Client: The target is a bacterial HicB family protein: MKYLDYKGYTGSIEYNHDDNLLYGKVLGIQGLISYEGLTGQELENDFKEAINVYLADCKEAGKTPEKPYKGSFNVRISASLHQKAALLAREAKMSLNNFVAESIRLRVTKEKV

The starting antibody Fv, numbered sequentially along each chain, is: VH: QVQLVQSGAEVKKPGSSVKVSCKASGGAFNIHLFSWVRQAPGQGLEWMGWIVPLLGKTNYAQKFQGRVIITADESSNTAYMELNSLKSEDTAVYYCAKNKFQYILPDGGVGLGFIRIWGQGTMVTVSS VL: DIVLTQTPLSLPVSLGDQASISCRSSQSLLGSDGNNYLHWYLQKPGQSPKLLIYKASNRFSGVPDRFSGSGSGTDFTLKISRVEAEDLGVYFCSQGFGNYVITFGAGTKLELK

Computed backbone of the complex, before any changes:
């Protein structure tokens, strides 16, 4: 697995050769939650602690924690590609939105993420 | 070990500016938090501000607001502190420092921790 | 800004004495996670400050166990059970909590009497 996962947050794992340091950040948020460790266990513990502190501070402040990856986003594509996607969706008797969602699903499944 | 190596001592005239550099070893430069702290001769420690390079986010002590500019260059792993309109009272050793922190929010909430690593210091002397 | 008040400002000792340094905060440093965000540094003559104690009571790596920190909320204490010559210098308490600024106490000079 290429990522850490905790309480719905996904975290990156990177390695610094010069310091023998594992480090990373939570993905898919506008803020920064960072962590580090000399071992995989230290890294995972620091990752979980950072998220727990963040969530506790949000609760005390009455703030809603930032949620990563809401499932909605904007894309820009060429007019030609847009037309082709729309026509193919019509032929498949699905909405353009569903056609795009299925296309993304197939590509993600192919890459084994 | 991560190290912070600062630029050499400087002698400046009143009214001029100084820009001190702080090169960090290792990776992860952009996701860390760097502080600048100064110490006048025989005096205590005075925090000037911090930067998080990834976000380009800075926070300055009120005393230095308008005179200090803290920047970072991710390609060279170097943080900078520029202090303008120098006065004799600005004669001090200037330290860069790397803080442990856990989070920074877009609205400015920060879980700051402690300073883990201090640079060697840069003496800046302001005299006419 | 959070004001940290250190007492005493000067602490003359004989080698082997127990030493105690107080730091009082103008606001509680107890975080929502249950940690106290008060830290201690030692600056030996001619050197950069070095971290001794973080989060009120945790010794940093390599710090001898004769150093201990205690306290909660607004009142904190650093103790040295048996002062050695290498312990001489200026001790600073510090915080970076609550209002996103870092402040320091004025320092306590530990010196031979």
């Amino acid at each position: 697995m290429k990522y850490l996962d905790y309480k719905g947050y996904t975290g990156s794992i990177e390695y610094n050769h010069d310091d023998n340091l594992l480090y990373g950040k939570v993905l898919g948020i506008q803020g920064l939650i960072s962590y580090e460790g000399l071992t995989g266990q230290e890294l995972e513990n620091d990752f979980k602690e950072a998220i727990n502190v963040y969530l506790a501070d949000c609760k005390e402040a009455g703030k809603t924690p930032e949620k990563p990856y809401k499932g909605s986003f904007n894309v820009r594509i060429s007019a030609s590609l847009h037309q082709k996607a729309a026509l193919l969706a019509r032929e498949a008797k699905m909405s353009l939105n569903n056609f795009v969602a299925e296309s993304i699903r197939l590509r993600v499944t192919k890459e084994k993420v | 070990q991560v190290q912070l190596v600062q630029s050499g001592a400087e002698v400046k005239k009143p009214g001029s500016s100084v820009k001190v550099s702080c090169k960090a070893s290792g990776g992860a430069f952009n996701i860390h938090l760097f502080s600048w702290v100064r110490q006048a001769p025989g005096q205590g420690l005075e925090w000037m501000g911090w930067i998080v390079p990834l976000l380009g986010k800075t926070n300055y002590a009120q005393k230095f607001q308008g005179r200090v500019i803290i920047t970072a260059d991710e390609s060279s792993n170097t943080a900078y502190m520029e202090l303008n309109s120098l006065k004799s009272e600005d004669t001090a050793v200037y330290y860069c420092a790397k803080n442990k922190f856990q989070y920074i929010l877009p609205d400015g909430g920060v879980g700051l921790g402690f300073i883990r690593i201090w640079g060697q210091g840069t003496m800046v002397t302001v005299s006419s | 800004d959070i004001v940290l008040t250190q007492t005493p400002l000067s602490l003359p000792v004989s080698l082997g004495d127990q030493a105690s340094i107080s730091c009082r905060s103008s606001q509680s440093l107890l975080g929502s996670d249950g940690n106290n965000y008060l830290h201690w540094y030692l600056q030996k003559p001619g050197q950069s400050p070095k971290l001794l104690i973080y989060k009120a009571s945790n010794r940093f790596s390599g710090v001898p166990d004769r150093f201990s920190g205690s306290g909660s909320g607004t009142d904190f204490t650093l103790k040295i059970s048996r002062v050695e010559a290498e312990d001489l210098g200026v001790y600073f308490c510090s915080q970076g909590f609550g209002n996103y600024v870092i402040t320091f106490g004025a320092g306590t000079k530990l010196e031979l009497k």

Consultant: Every structure and binding verdict here comes from computation rather than experiment.

Client: Do HC I31L, HC Q102M and LC D33F leave binding unchanged?

Consultant: No, predicted binding goes down. HC Leu31 loses target Leu32 and only grazes Tyr23, while HC Met102 cannot keep glutamine's hydrogen bond to target Glu49. LC Phe33 shifts from target Val53 to Asn52. Any of these may contribute, and the starting design remains the incumbent.

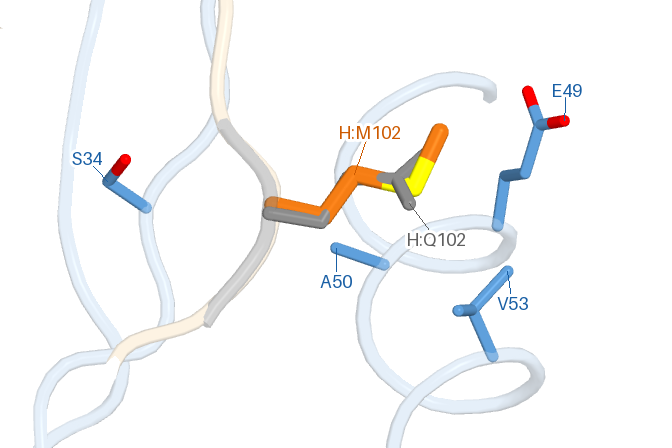
HC Q102M by target Ser34, Glu49, Ala50 and Val53, with the old side chain gray, the new orange and the target blue. These views use one predicted model apiece and draw its polar contacts as dashes; the text counts only contacts that most of the models share.

Client: Do HC I31V, HC I104F and LC K55L hurt binding?

Consultant: Yes, they are predicted to. The shorter HC Val31 loses target Leu32, though its backbone gains a hydrogen bond to Ser34. HC Phe104 keeps the backbone bond to target Leu32. LC Leu55 gives up the salt bridge to target Glu49, plausibly a cost on this acidic surface.

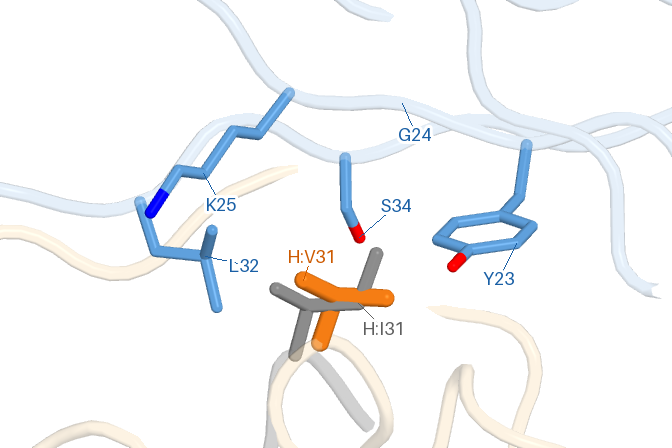
HC I31V by target Tyr23, Gly24, Lys25, Leu32 and Ser34.

Client: With LC S32A and LC D33S, is the binder less sticky?

Consultant: No, it is modelled as stickier and becomes the incumbent. In CDR-L1, Ala32 sheds serine's hydrogen bonds to target Asp57 but still rests against Ala56 and Glu60, and Ser33 stays against target Val53. No contact is gained, so the benefit may come from removing a negative charge beside an acidic helix.

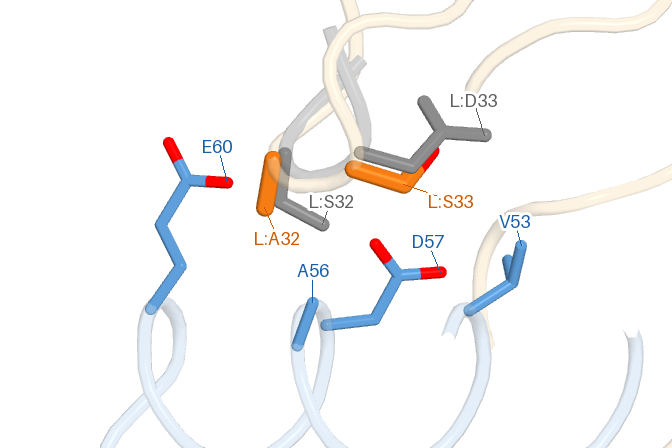
LC S32A and D33S by target Val53, Ala56, Asp57 and Glu60.

Client: Suppose someone swaps in HC F101M, Y103F and L105N. Is that an upgrade?

Consultant: No, a large predicted downgrade. In CDR-H3, Met101 still meets target Leu32, but Phe103 lacks the hydroxyl that bonds to target Asp57, and polar Asn105 only brushes target Tyr54, where leucine packs. Those two losses are the likely causes, though this candidate cannot separate them.

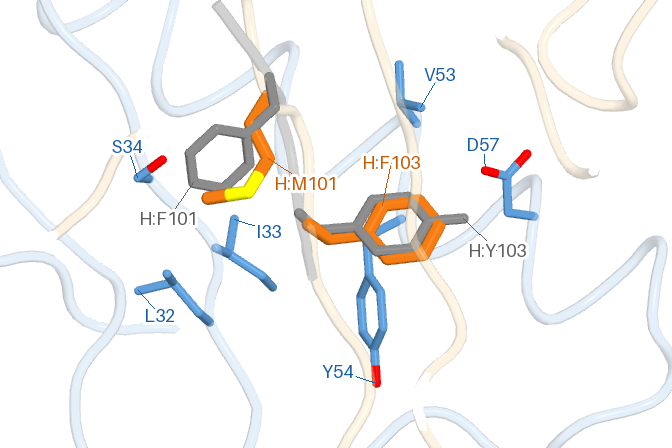
HC Y103F and F101M by target Leu32, Ile33, Ser34, Val53, Tyr54 and Asp57.

Client: Are HC G26Q, G27Y and Q102F bad news for binding?

Consultant: Neither good nor bad in the prediction, so the incumbent stays. In CDR-H1, Gln26 remains peripheral and Tyr27 settles against target Asn16. HC Phe102 replaces the hydrogen bond to target Glu49 with packing and keeps Ala50 and Val53, suggesting that bond is dispensable.

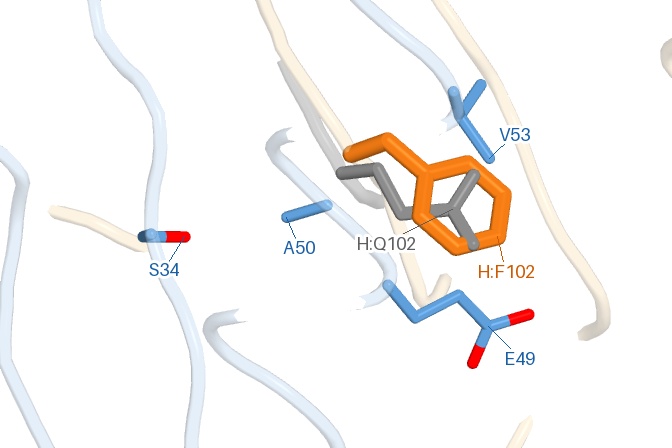
HC Q102F by target Ser34, Glu49, Ala50 and Val53.

Client: Is the candidate with HC L105F and G111D stronger or weaker than the incumbent?

Consultant: About on par, as computed, so it is not kept. HC Phe105 reaches beyond target Tyr54 to Ile29, Gly31, Ile33 and Glu66, but HC Pro106 loses target Gln30. HC Asp111 hardly meets the target, and its charge near the acidic helix might offset the extra packing.

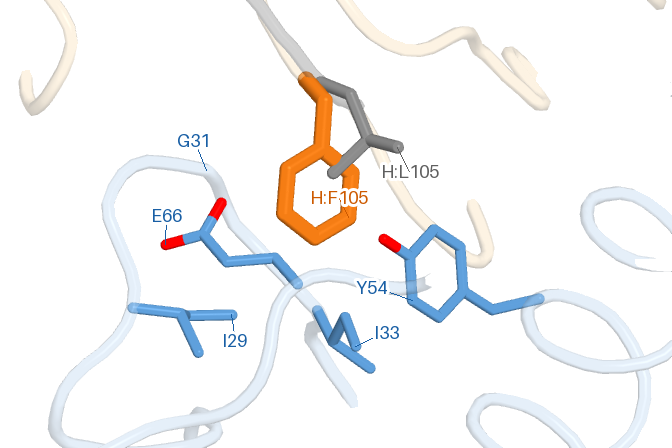
HC L105F by target Ile29, Gly31, Ile33, Tyr54 and Glu66.

Client: Do HC G26Y and Y103A leave binding unchanged?

Consultant: No, predicted binding falls. HC Tyr26 gains target Asp19 and Leu21, but HC Ala103 keeps only target Tyr54, losing Ile33, Val53 and the hydrogen bond to Asp57. Removing such a well-seated ring probably outweighs the gain at the edge.

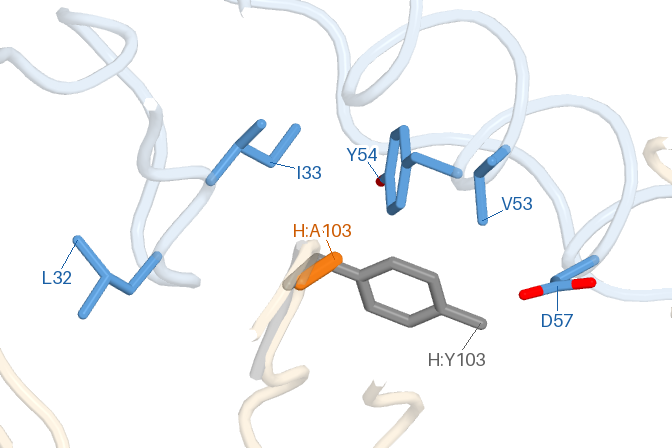
HC Y103A by target Leu32, Ile33, Val53, Tyr54 and Asp57.

Client: Do HC L54V, F101L and D107S hurt binding?

Consultant: Yes, in the model they do. Val54 in CDR-H2 only skims target Leu32, whereas HC Leu101 keeps that contact and adds a backbone hydrogen bond to Ser34. HC Ser107 loses the salt bridge to target Lys63, and the one between HC Lys98 and target Glu36 also goes. Thinner cover over target Leu32 is one possible cause.

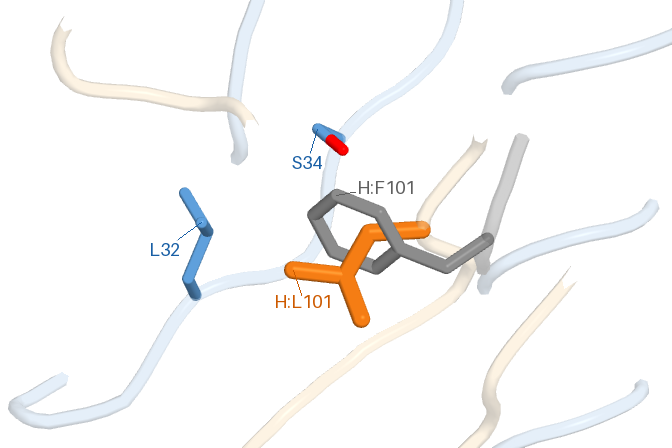
HC F101L by target Leu32 and Ser34.

Client: With HC D107S and LC Y37R, is the binder less sticky?

Consultant: No, it is expected to be equally sticky, and the incumbent stays. The bridge to target Lys63 disappears again, while LC residue 37 merely trades a glancing contact with target Val53 for one with Asp57. That bridge seems to matter little, unless the arginine's charge compensates.

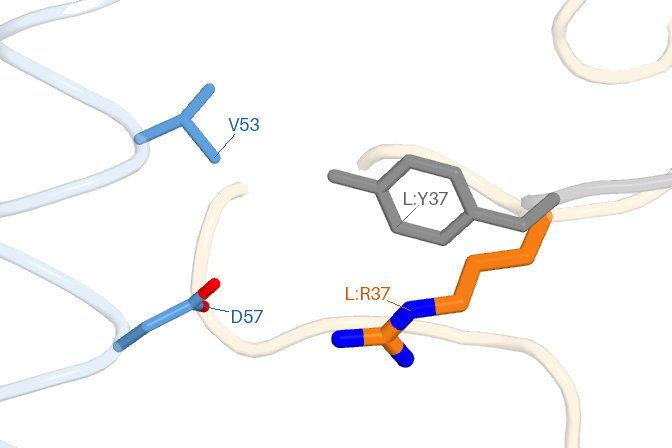
LC Y37R by target Val53 and Asp57.

Client: Would swapping in HC G27H and I104V be an upgrade?

Consultant: More of a wash in the prediction, so neither is carried forward. HC His27 lies against target Asn16, Leu21 and Tyr23 and hydrogen-bonds to Asp19 and Glu36, yet brings no evident benefit. HC Val104 preserves the backbone bond to target Leu32, which needs no particular side chain.

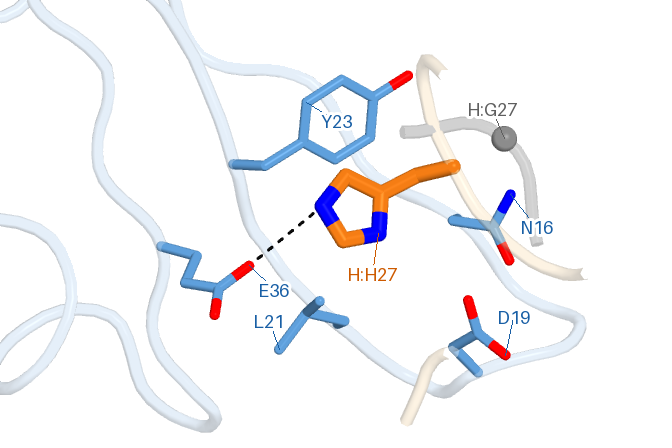
HC G27H by target Asn16, Asp19, Leu21, Tyr23 and Glu36.

Client: Are HC L54W, HC R116F and LC N35G bad news?

Consultant: Yes, for predicted binding. HC Trp54 spreads from target Leu32 onto Tyr23, Gly24 and Lys25, and LC Gly35 gives up only faint contacts. However, HC Phe116 loses the salt bridge to target Glu36, as does HC Lys98, while HC Lys100 moves there from Asp46. Disrupting this charge network may cost more than the tryptophan adds.

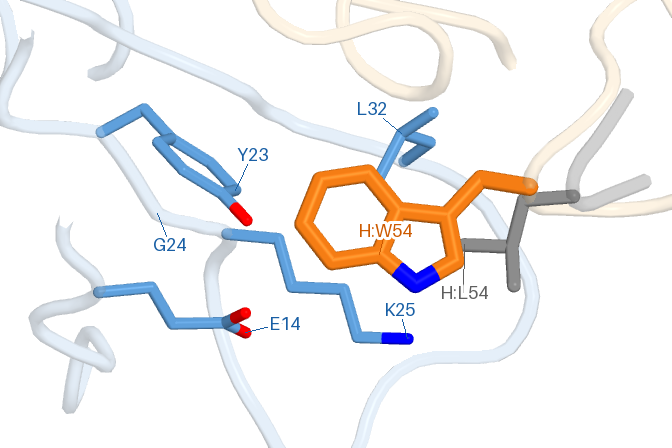
HC L54W by target Glu14, Tyr23, Gly24, Lys25 and Leu32.

Client: Is the candidate with HC A28G and F101I stronger or weaker?

Consultant: Stronger, as modelled, and it becomes the incumbent. HC Gly28 and Ile101 actually loosen their contacts with target Tyr23 and Leu32, respectively. Meanwhile HC Ile31 gains target Ser34, and HC His32 hydrogen-bonds to target Glu36 as the HC Lys98 bridge goes. Smaller side chains may let CDR-H1 settle better.

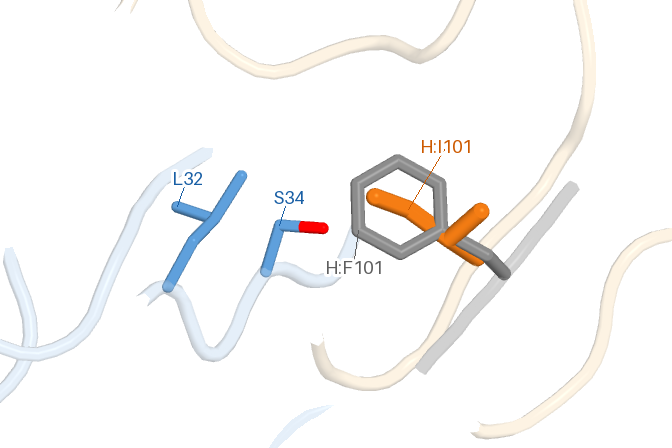
HC F101I by target Leu32 and Ser34.

Client: Do LC S33M and F97L leave binding unchanged?

Consultant: Yes, essentially unchanged in the prediction, so the incumbent stays. LC Met33 adds target Asn52 and Ala56 to its Val53 contact, and LC residue 97 has no lasting target contact either way. Extra packing here apparently earns little.

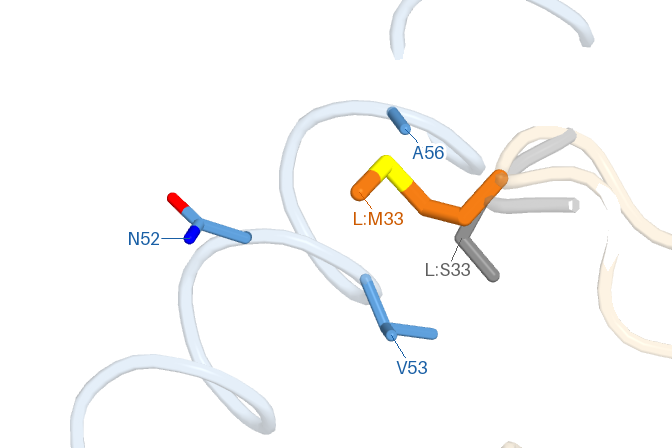
LC S33M by target Asn52, Val53 and Ala56.

Client: Do HC Q102A, I104V and G109T hurt binding?

Consultant: No, they are predicted to help, and are kept. HC Ala102 retains glutamine's backbone bond to target Ser34 and its packing on Ala50 and Val53. HC Val104 still bonds to target Leu32, HC residue 109 stays clear of the target, and the bridge from HC Asp107 to target Lys63 disappears. The contacts do not explain the gain.

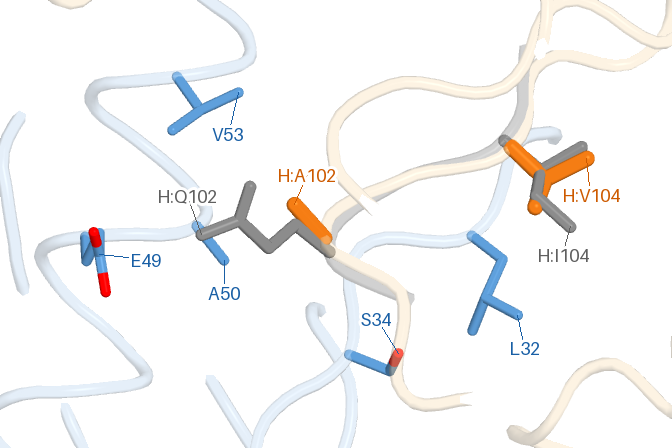
HC Q102A and I104V by target Leu32, Ser34, Glu49, Ala50 and Val53.

Client: Which design is best overall?

Consultant: That one, predicted to bind far better than the start. It carries LC S32A and D33S, plus HC A28G, F101I, Q102A, I104V and G109T: VH: QVQLVQSGAEVKKPGSSVKVSCKASGGGFNIHLFSWVRQAPGQGLEWMGWIVPLLGKTNYAQKFQGRVIITADESSNTAYMELNSLKSEDTAVYYCAKNKIAYVLPDGTVGLGFIRIWGQGTMVTVSS VL: DIVLTQTPLSLPVSLGDQASISCRSSQSLLGASGNNYLHWYLQKPGQSPKLLIYKASNRFSGVPDRFSGSGSGTDFTLKISRVEAEDLGVYFCSQGFGNYVITFGAGTKLELK

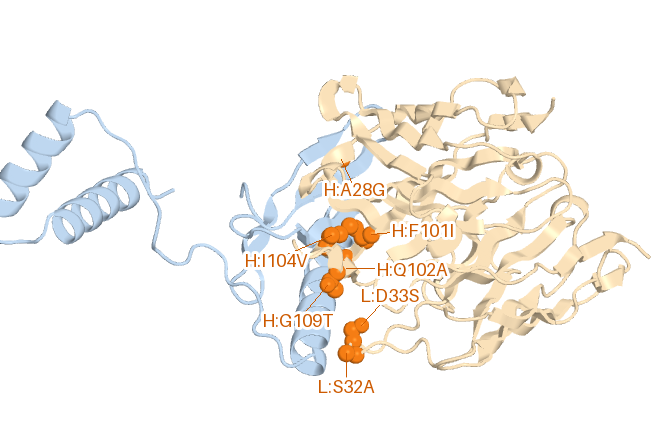
The final complex, with the target pale blue, the binder pale orange and changed side chains as orange spheres.

Client: What does this target want from a binder?

Consultant: The predictions favor CDR-H3 pairing its backbone with the target strand at Leu32 and Ser34, through HC 104 and 102, where valine and alanine suffice. HC Tyr103 supplies a ring against target Ile33, Val53 and Tyr54, and a hydroxyl for Asp57. HC 105 suits a sizeable hydrophobic side chain, HC 101 suits isoleucine, and HC Ile31 and Leu54 cover target Leu32.

They also favor positive charges at HC 100, HC 116 and LC 55, facing target Asp46, Glu36 and Glu49, and small uncharged residues at LC 32 and 33. Since substitutions always come in groups, these preferences are inferences. They argue against removing those charges, trimming HC Tyr103, making HC 105 polar, or adding bulk merely to collect contacts.